Biochemist: How does an antibody grip a site where greasy helical side chains lie among acidic ones, beside a glycine-rich loop that offers little but backbone? That is the problem posed by our target, the DNA translocase FtsK from Sphingobium.

The target sequence is: MYEGHDGRPEPSRPAPAPTADDAERFTAALSLVVDHQNASTSWLQRQMRIGYNSAQRLIEELERKGVVGPPNHIGKRDVLISAGGQPAIAIATA

The starting antibody Fv is: VH: QVQLQQSGADLVRPGASVKLSCTASGFTLTDFFIHWVKQRPEQGLEWIGRILSKEDYRKYAPKFQDKATLTADTSSNTAYLQLSSLTSEDTAVYYCGRTVLQISWGQGTTLTVSS VL: DIVMTQSQKLMSTSVGDRVSITCKASQIILNALAWYQQKPGQSPKPLIYLATTRHTGVPDRFTGSGSGTDFTLTINNVQSDDLADYFCLQSHSEPFTFGAGTKLELK

The predicted pose of the binder on its target:
């Protein structure tokens, strides 16, 4: 099951602040992706029991935050943050 | 909606063992690393270890390897920290938390070890 | 073990000031550095992860900077609600280790 709504605000207004529920969804997604070293949208969808589009938005936010890499030529993404015990290849911050 | 609820304050005698609990609501605890942290006013925060029960993974800071045991119970959605051979040095507040990157902390459990 | 050093144990400030709290790692930790805020009687609250990324809901007057071994939490336009203990955590290598904390208080 996925959430198939488009809640995009009008372009002339600032985006609404994330709700507490949105923040918790992101925190869960971050933890799941890093703890399991898995950036697959369909996998995340199943773990969180959310719609595919919702999972995709979470994956894209994780990319913006430097947690996962962009999709490669087959659509696969690397997890850029180690689960501990090994050096991570992190997004450089200047 | 997501919470980690820790067991209440405990007063125990030296030499005993204690088992502190951390119950999750709003998520499946065994799918995530659960971390345990000790806090004393003058010694600050110390990472005890972490458990990812689904993967049968446990790791302890060396200082706690002979002191702490981490377990989890899927049916109760609860993680446990067992502390053995208690001394006055074990008097502290103990926190559980989900993930080290953005830790969602429980409210803490005060443990007092007193003769 | 990686030692995290916060050289300033106590900082006095005024509302509206800009303060910078430092954290130094004893070896390279890349960007695996988080900042937490703690008020008396409360559990720690996340502020920054990955050295520079604000946790959701954290005001933009909190800024994290640095990489490698030298990290800074900057609080612009300090508010009375910002008076708390601040500490860093490295998550590069187990055992994960915390700085000793910096207490921010009002002059």
């Amino acid at each position: 099951m996925y959430e198939g709504h488009d809640g995009r605000p009008e372009p002339s207004r600032p985006a609404p602040a994330p709700t507490a529920d949105d923040a918790e969804r992101f925190t869960a997604a971050l933890s799941l992706v890093v703890d399991h070293q898995n950036a697959s949208t369909s996998w995340l969808q199943r773990q969180m029991r959310i719609g595919y589009n919702s999972a995709q938005r979470l994956i894209e936010e994780l990319e913006r935050k430097g947690v996962v890499g962009p999709p490669n030529h087959i659509g696969k993404r690397d997890v850029l943050i180690s689960a501990g015990g090994q050096p991570a290849i992190a997004i450089a911050t200047a | 909606q997501v919470q980690l609820q820790q067991s209440g304050a405990d007063l125990v005698r030296p030499g005993a063992s204690v088992k502190l609990s951390c119950t999750a609501s709003g998520f499946t605890l065994t799918d995530f690393f659960i971390h345990w942290v000790k806090q004393r006013p003058e010694q600050g925060l110390e990472w005890i270890g972490r458990i990812l029960s689904k993967e049968d993974y446990r790791k302890y800071a060396p200082k706690f390897q002979d002191k702490a045991t981490l377990t989890a119970d899927t049916s109760s959605n609860t993680a446990y920290l067992q502390l053995s051979s208690l001394t006055s040095e074990d008097t502290a507040v103990y926190y559980c938390g989900r993930t080290v990157l953005q830790i969602s902390w429980g409210q803490g459990t005060t443990l007092t070890v007193s003769s | 073990d990686i030692v995290m050093t916060q050289s300033q144990k106590l900082m006095s400030t005024s509302v509206g000031d800009r303060v910078s709290i430092t954290c130094k790692a004893s070896q390279i930790i890349l960007n695996a550095l988080a900042w937490y805020q703690q008020k008396p009687g409360q559990s720690p609250k996340p502020l920054i992860y990955l050295a520079t990324t604000r946790h959701t809901g954290v005001p933009d007057r909190f800024t994290g900077s640095g990489s490698g071994t030298d990290f800074t939490l900057t609080i612009n336009n300090v508010q009375s609600d910002d008076l708390a203990d601040y500490f860093c955590l490295q998550s590069h290598s187990e055992p994960f280790t915390f700085g000793a904390g910096t207490k921010l208080e009002l002059k």

Structural biologist: It has to match nonpolar surfaces while finding partners for the polar groups it covers. All the structures and binding changes we discuss are computed predictions rather than experimental observations. Numbering runs sequentially along each chain, and antibody residues are marked heavy or light. Each mutant is made from and compared with the baseline, the best design so far.

Biochemist: What happens with heavy F33E/R98L plus light T52Q?

Structural biologist: Heavy Phe33 lies against target Asp35 and hydrogen-bonds to it through the backbone, heavy Arg98 forms a salt bridge with target Glu24, and light Thr52 has no regular partner. The modelled interface deteriorates, and the mutant cannot be placed reliably. Losing a salt bridge and putting an acid beside Asp35 are both plausible causes.

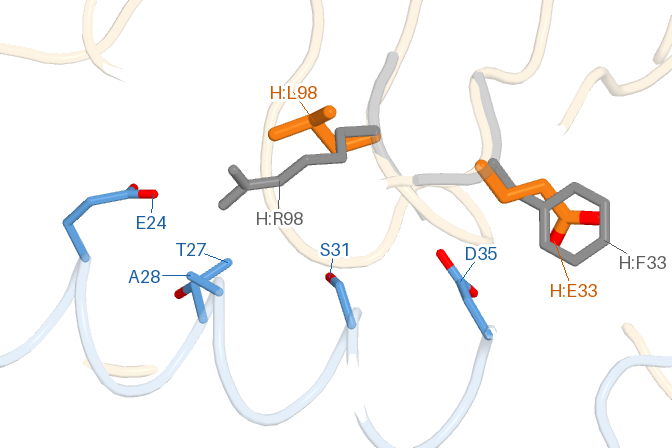
Heavy F33E/R98L is overlaid on the baseline pose near target Glu24 and Asp35, with old side chains gray, new ones orange and target residues blue. The close-ups each come from a single predicted structure, whose polar contacts are dashed; some don't hold up in repeat predictions, and the text doesn't count them.

Biochemist: And heavy F32L/F33W?

Structural biologist: Heavy Phe32 rests on target Ala28, Ser31 and Leu32, next to heavy Phe33 on Asp35. Changing both makes the modelled interface deteriorate. The new contacts are uncertain, but both replacements are hydrophobic, so shape may be the issue.

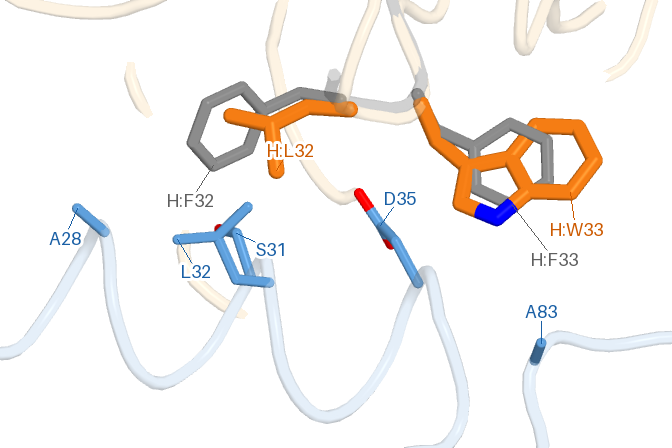
Heavy F32L/F33W is overlaid on the baseline pose near target Ala28, Leu32 and Asp35.

Biochemist: What about heavy R50S/T99R?

Structural biologist: Heavy Arg50 hydrogen-bonds to the backbone of target Ala83, while heavy Thr99 grazes target Ser31. The modelled interface deteriorates, with no dependable pose. Serine is probably too short for that bond, and the new arginine may crowd the helix.

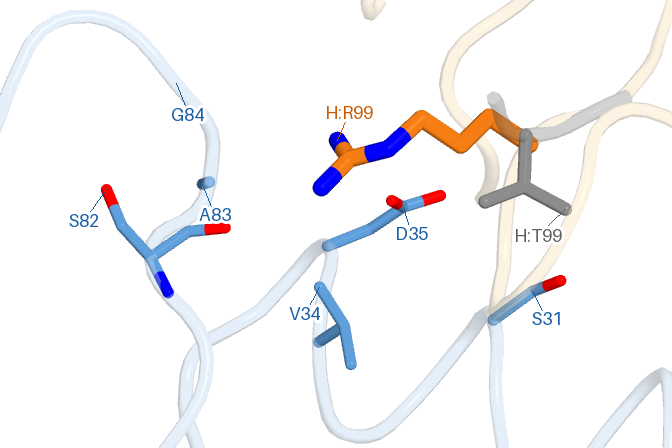
Heavy T99R is superimposed on the baseline pose near target Ser31, Val34 and Asp35.

Biochemist: How does heavy F33K/Q102E with light N31Y fare?

Structural biologist: Of the three, only heavy Phe33 has a consistent partner, target Asp35. Here the modelled interface deteriorates, and the geometry is unresolved. Lysine might pair with aspartate, but any such gain seems outweighed by losing the ring or by the other substitutions.

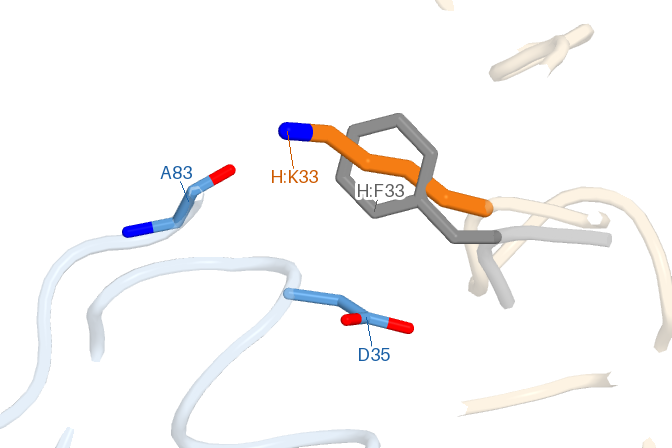
Heavy F33K is laid onto the baseline pose beside target Asp35 and Ala83.

Biochemist: What does heavy R50Y do?

Structural biologist: It replaces the arginine that reaches the backbone of target Ala83, and the modelled interface deteriorates. No clear pose emerges. Tyrosine can donate a hydrogen bond, but its rigid ring probably cannot reproduce arginine's approach.

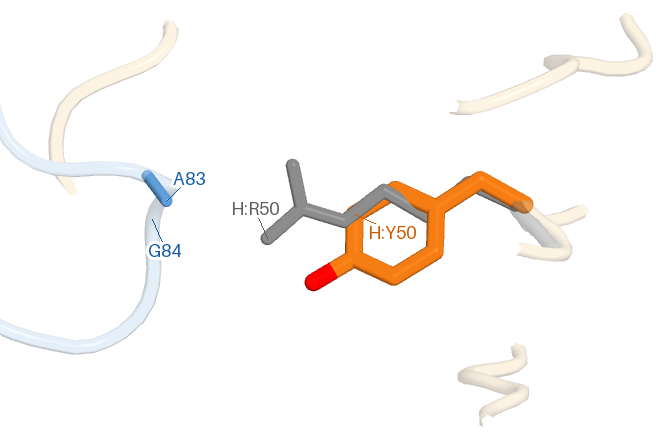
Heavy R50Y is overlaid on the baseline pose by target Ala83 and Gly84.

Biochemist: And heavy F32L by itself?

Structural biologist: The original ring covers target Ala28, Ser31 and Leu32. With leucine, the modelled interface deteriorates. Its placement is doubtful, but I infer that a branched side chain covers this helical face less well than a broad ring.

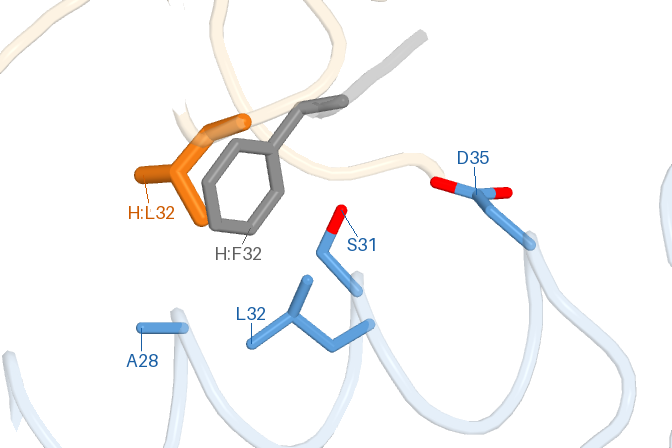
Heavy F32L is shown with target Ala28, Ser31, Leu32 and Asp35.

Biochemist: What about light L50G?

Structural biologist: Light Leu50 just brushes target Lys65, Val67 and Ile81. The modelled interface deteriorates without it, leaving no trustworthy pose. Even slight nonpolar contact may count, or glycine may loosen the antibody loop.

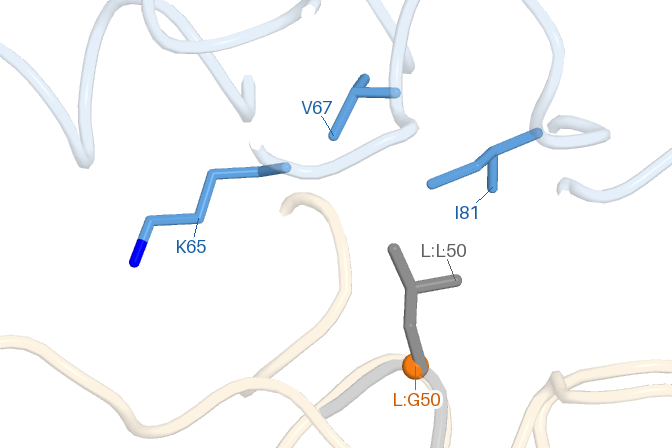
Light L50G is superimposed on the baseline pose near target Lys65, Val67 and Ile81.

Biochemist: Suppose heavy F32H comes with light Y49R?

Structural biologist: Heavy Phe32 sits on target Ala28, Ser31 and Leu32, and light Tyr49 on target Leu30. The modelled interface deteriorates. I cannot assign new contacts, although both substitutions bring more polar groups toward leucines, which could make burial costly.

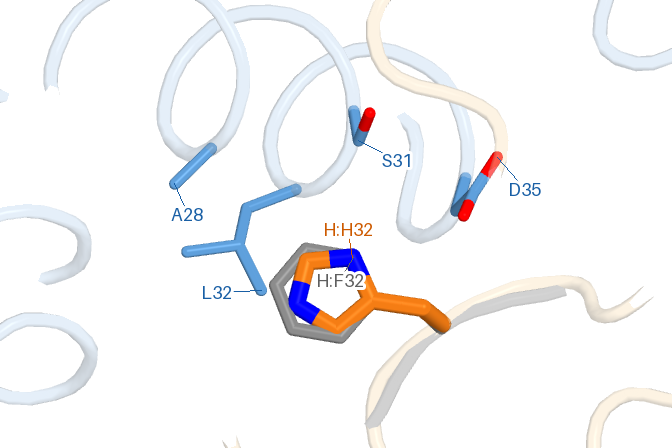
Heavy F32H is laid onto the baseline pose by target Ala28, Ser31 and Leu32.

Biochemist: And heavy F32G?

Structural biologist: That removes the ring from the same Ala28, Ser31 and Leu32 patch on the target. The modelled interface deteriorates, and the pose is uncertain. Glycine presumably leaves the patch uncovered. The starting design is still the baseline.

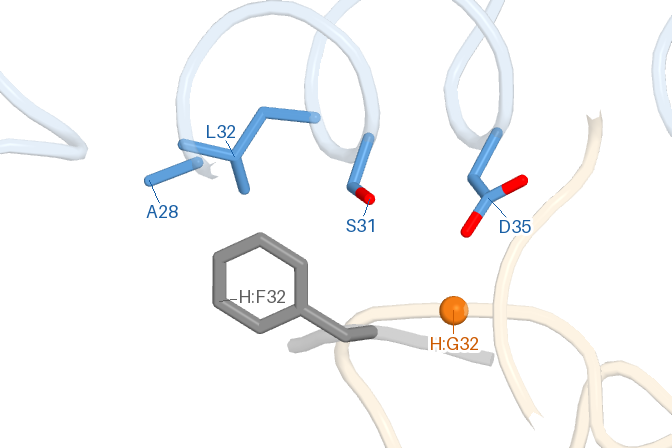
Heavy F32G is shown with target Ala28, Ser31 and Leu32.

Biochemist: What happens with heavy T99G?

Structural biologist: Heavy Thr99 makes only glancing contact with target Ser31. The modelled interface improves greatly, and this mutant becomes the baseline. Heavy Gly99 skims target Ser31 and Asp35, while heavy Leu52 now settles against target His36. Since glycine contributes little contact itself, it probably gives the surrounding loops room or flexibility to seat better.

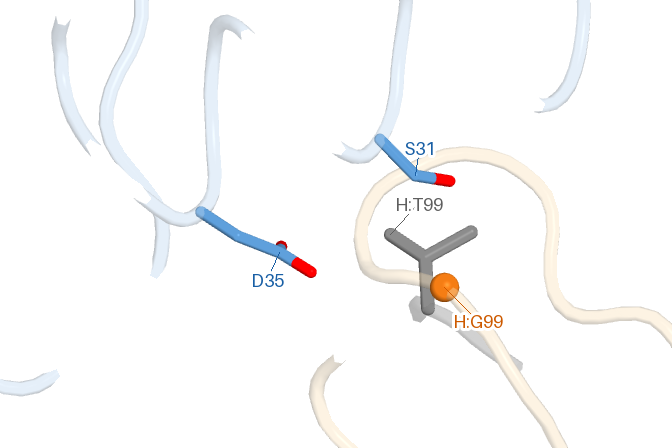
Heavy T99G is shown beside target Ser31 and Asp35.

Biochemist: From there, what about heavy V100Y with light S91Y?

Structural biologist: Heavy Val100 nestles against target Val34 and Ala83, and light Ser91 shares a backbone-to-backbone hydrogen bond with target Gly84. The modelled interface deteriorates sharply, with no reliable placement. Either bulky tyrosine could obstruct the close approach that the backbone bond needs.

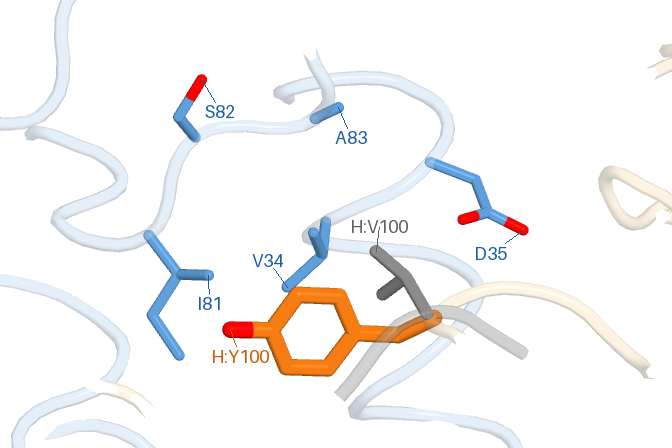
Heavy V100Y is shown with target Val34, Ile81 and Ala83.

Biochemist: And light H92L?

Structural biologist: Light His92 scarcely reaches target Gly84. With leucine there, the modelled interface deteriorates badly and the pose is unclear. That faint contact does not explain so large a loss.

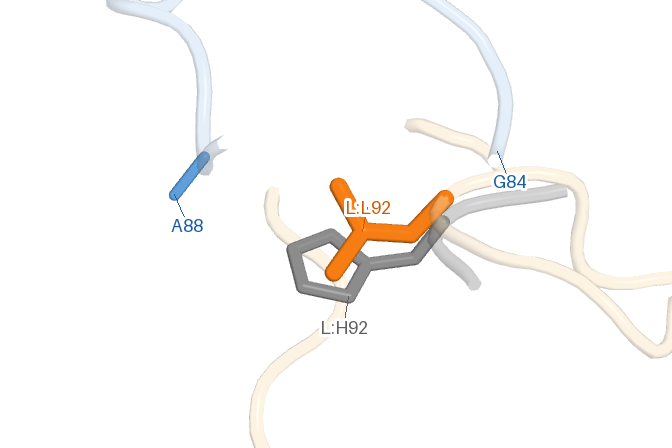
Light H92L is overlaid on the baseline pose near target Gly84 and Ala88.

Biochemist: How does light L50S fare?

Structural biologist: In this baseline, light Leu50 presses against target Ile81. The modelled interface deteriorates severely. New contacts are uncertain, but serine, like glycine earlier, probably lacks the nonpolar bulk to cover the isoleucine.

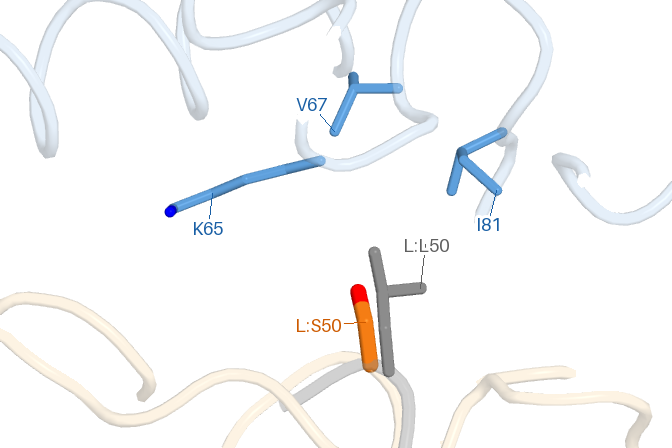
Light L50S is laid onto the baseline pose near target Lys65, Val67 and Ile81.

Biochemist: What of heavy F32G/L101N plus light N31R?

Structural biologist: Heavy Phe32 covers target Ala28, Ser31 and Leu32, heavy Leu101 meets target Ile81, and light Asn31 has no lasting contact. The modelled interface deteriorates greatly, without a credible pose. Stripping two hydrophobic contacts is a likely cause, though only F32G has been shown to be unfavorable alone in these predictions.

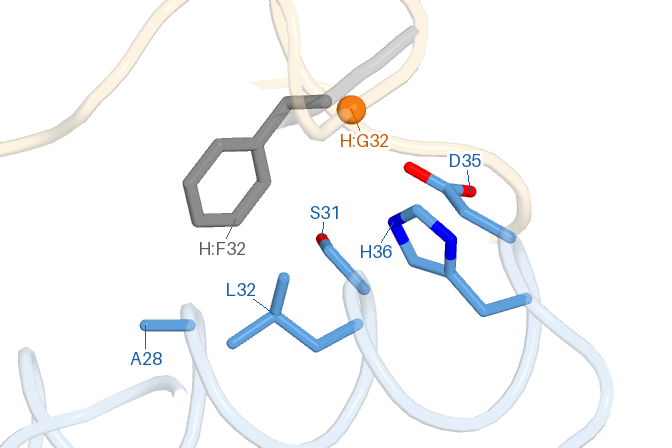
Heavy F32G is superimposed on the baseline pose near target Ala28, Ser31, Leu32 and His36.

Biochemist: And heavy D31L with light H92Y/S93R?

Structural biologist: Heavy Asp31 hydrogen-bonds through its backbone to target His36, while light His92 and Ser93 graze target Gly84. The modelled interface improves, so all three substitutions enter the baseline. Heavy Leu31 keeps the backbone bond, which needs no particular side chain. Light Tyr92 lies against target Gln86 and light Arg93 brushes it, although heavy Lys54 loses a hydrogen bond to target Gln47. A ring with a polar group may suit light position 92, which would fit the leucine result, but no substitution can take sole credit.

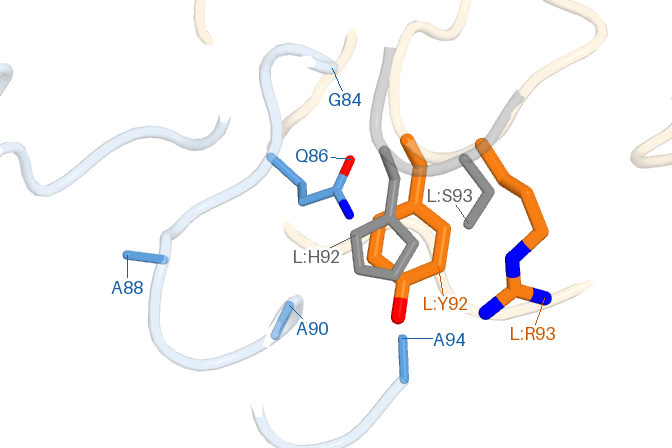
Light H92Y/S93R is shown with target Gly84, Gln86 and Ala88.

Biochemist: What does heavy R50L do?

Structural biologist: Heavy Arg50 still bonds to the backbone of target Ala83. The modelled interface deteriorates steeply. Leucine finds no stable contact, and a new hydrogen bond from heavy Gln102 to target Thr27 does not compensate. Together with the serine and tyrosine mutants, this suggests the position needs arginine's long, flexible donor.

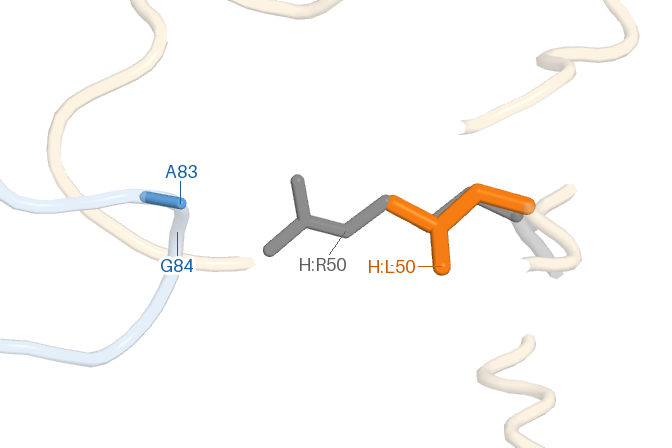
Heavy R50L is shown near target Ala83 and Gly84.

Biochemist: And heavy V100A?

Structural biologist: Heavy Val100 rests against target Val34. With alanine, the modelled interface improves, and the substitution is carried forward. Heavy Ala100 keeps the Val34 contact, and light Phe96 gains one with target Ala83. Less bulk probably lets the target loop settle closer, consistent with the loss in the mutant carrying tyrosine here.

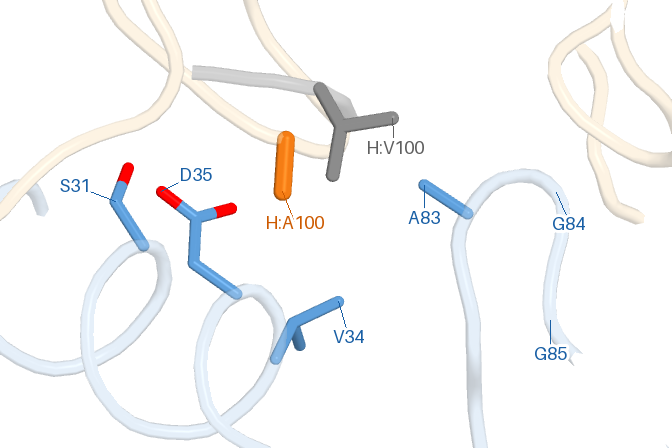
Heavy V100A is shown with target Val34, Ala83 and Gly84.

Biochemist: What about heavy E55R with light A32S?

Structural biologist: Heavy Glu55 just reaches target His36, and light Ala32 has no consistent partner. The modelled interface improves, and both substitutions are kept. Heavy Arg55 and Lys54 now lie against His36, heavy Leu52 adds contact with target Asp35, and light Ser32 grazes target Ser82. Swapping negative for positive charge near Asp35 may help the heavy loop approach, though the two substitutions' effects cannot be separated.

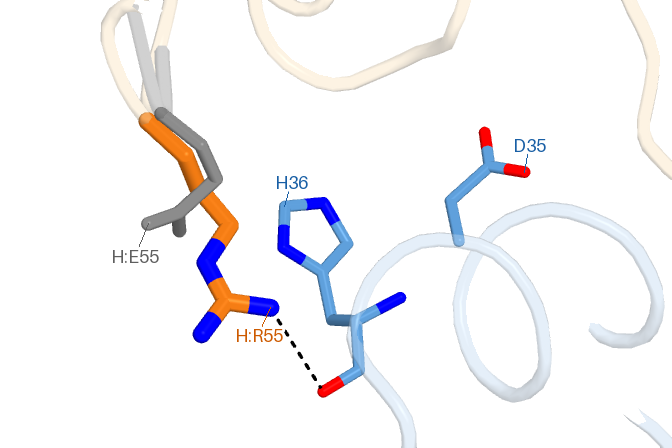
Heavy E55R is shown beside target Asp35 and His36.

Biochemist: Which design is best overall?

Structural biologist: The one carrying heavy D31L/E55R/T99G/V100A and light A32S/H92Y/S93R. Its modelled interface improves greatly over the start and is predicted with confidence.

Its sequence is: VH: QVQLQQSGADLVRPGASVKLSCTASGFTLTLFFIHWVKQRPEQGLEWIGRILSKRDYRKYAPKFQDKATLTADTSSNTAYLQLSSLTSEDTAVYYCGRGALQISWGQGTTLTVSS VL: DIVMTQSQKLMSTSVGDRVSITCKASQIILNSLAWYQQKPGQSPKPLIYLATTRHTGVPDRFTGSGSGTDFTLTINNVQSDDLADYFCLQSYREPFTFGAGTKLELK

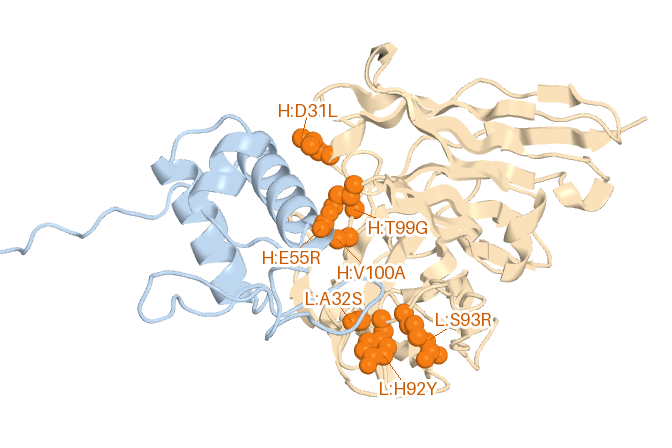
The whole final complex shows the target in pale blue and the antibody in pale orange, with side chains that differ from the start as orange spheres.

Biochemist: So what does this target want from a binder?

Structural biologist: The predictions favor phenylalanine at heavy 32 over target Ala28, Ser31 and Leu32, arginine at heavy 50 reaching the backbone of target Ala83, and leucine at light 50 against target Ile81. Between these anchors they favor small residues, glycine at heavy 99 and alanine at heavy 100. Single substitutions support each of those choices.

Less certainly, because the evidence comes from combinations, they favor keeping heavy Phe33 on target Asp35, heavy Arg98 paired with target Glu24, heavy Leu101 on target Val34 and Ile81, and light Tyr49 on target Leu30. The same caution applies to heavy Arg55 beside target His36, and to light Ser91 and Tyr92, whose backbones bond to target Gly84 and Gly85.

They disfavor shrinking the hydrophobic anchors or making them polar, replacing heavy Arg50, putting leucine at light 92, and probably adding bulk at heavy 99 or 100, where the target seems to need room.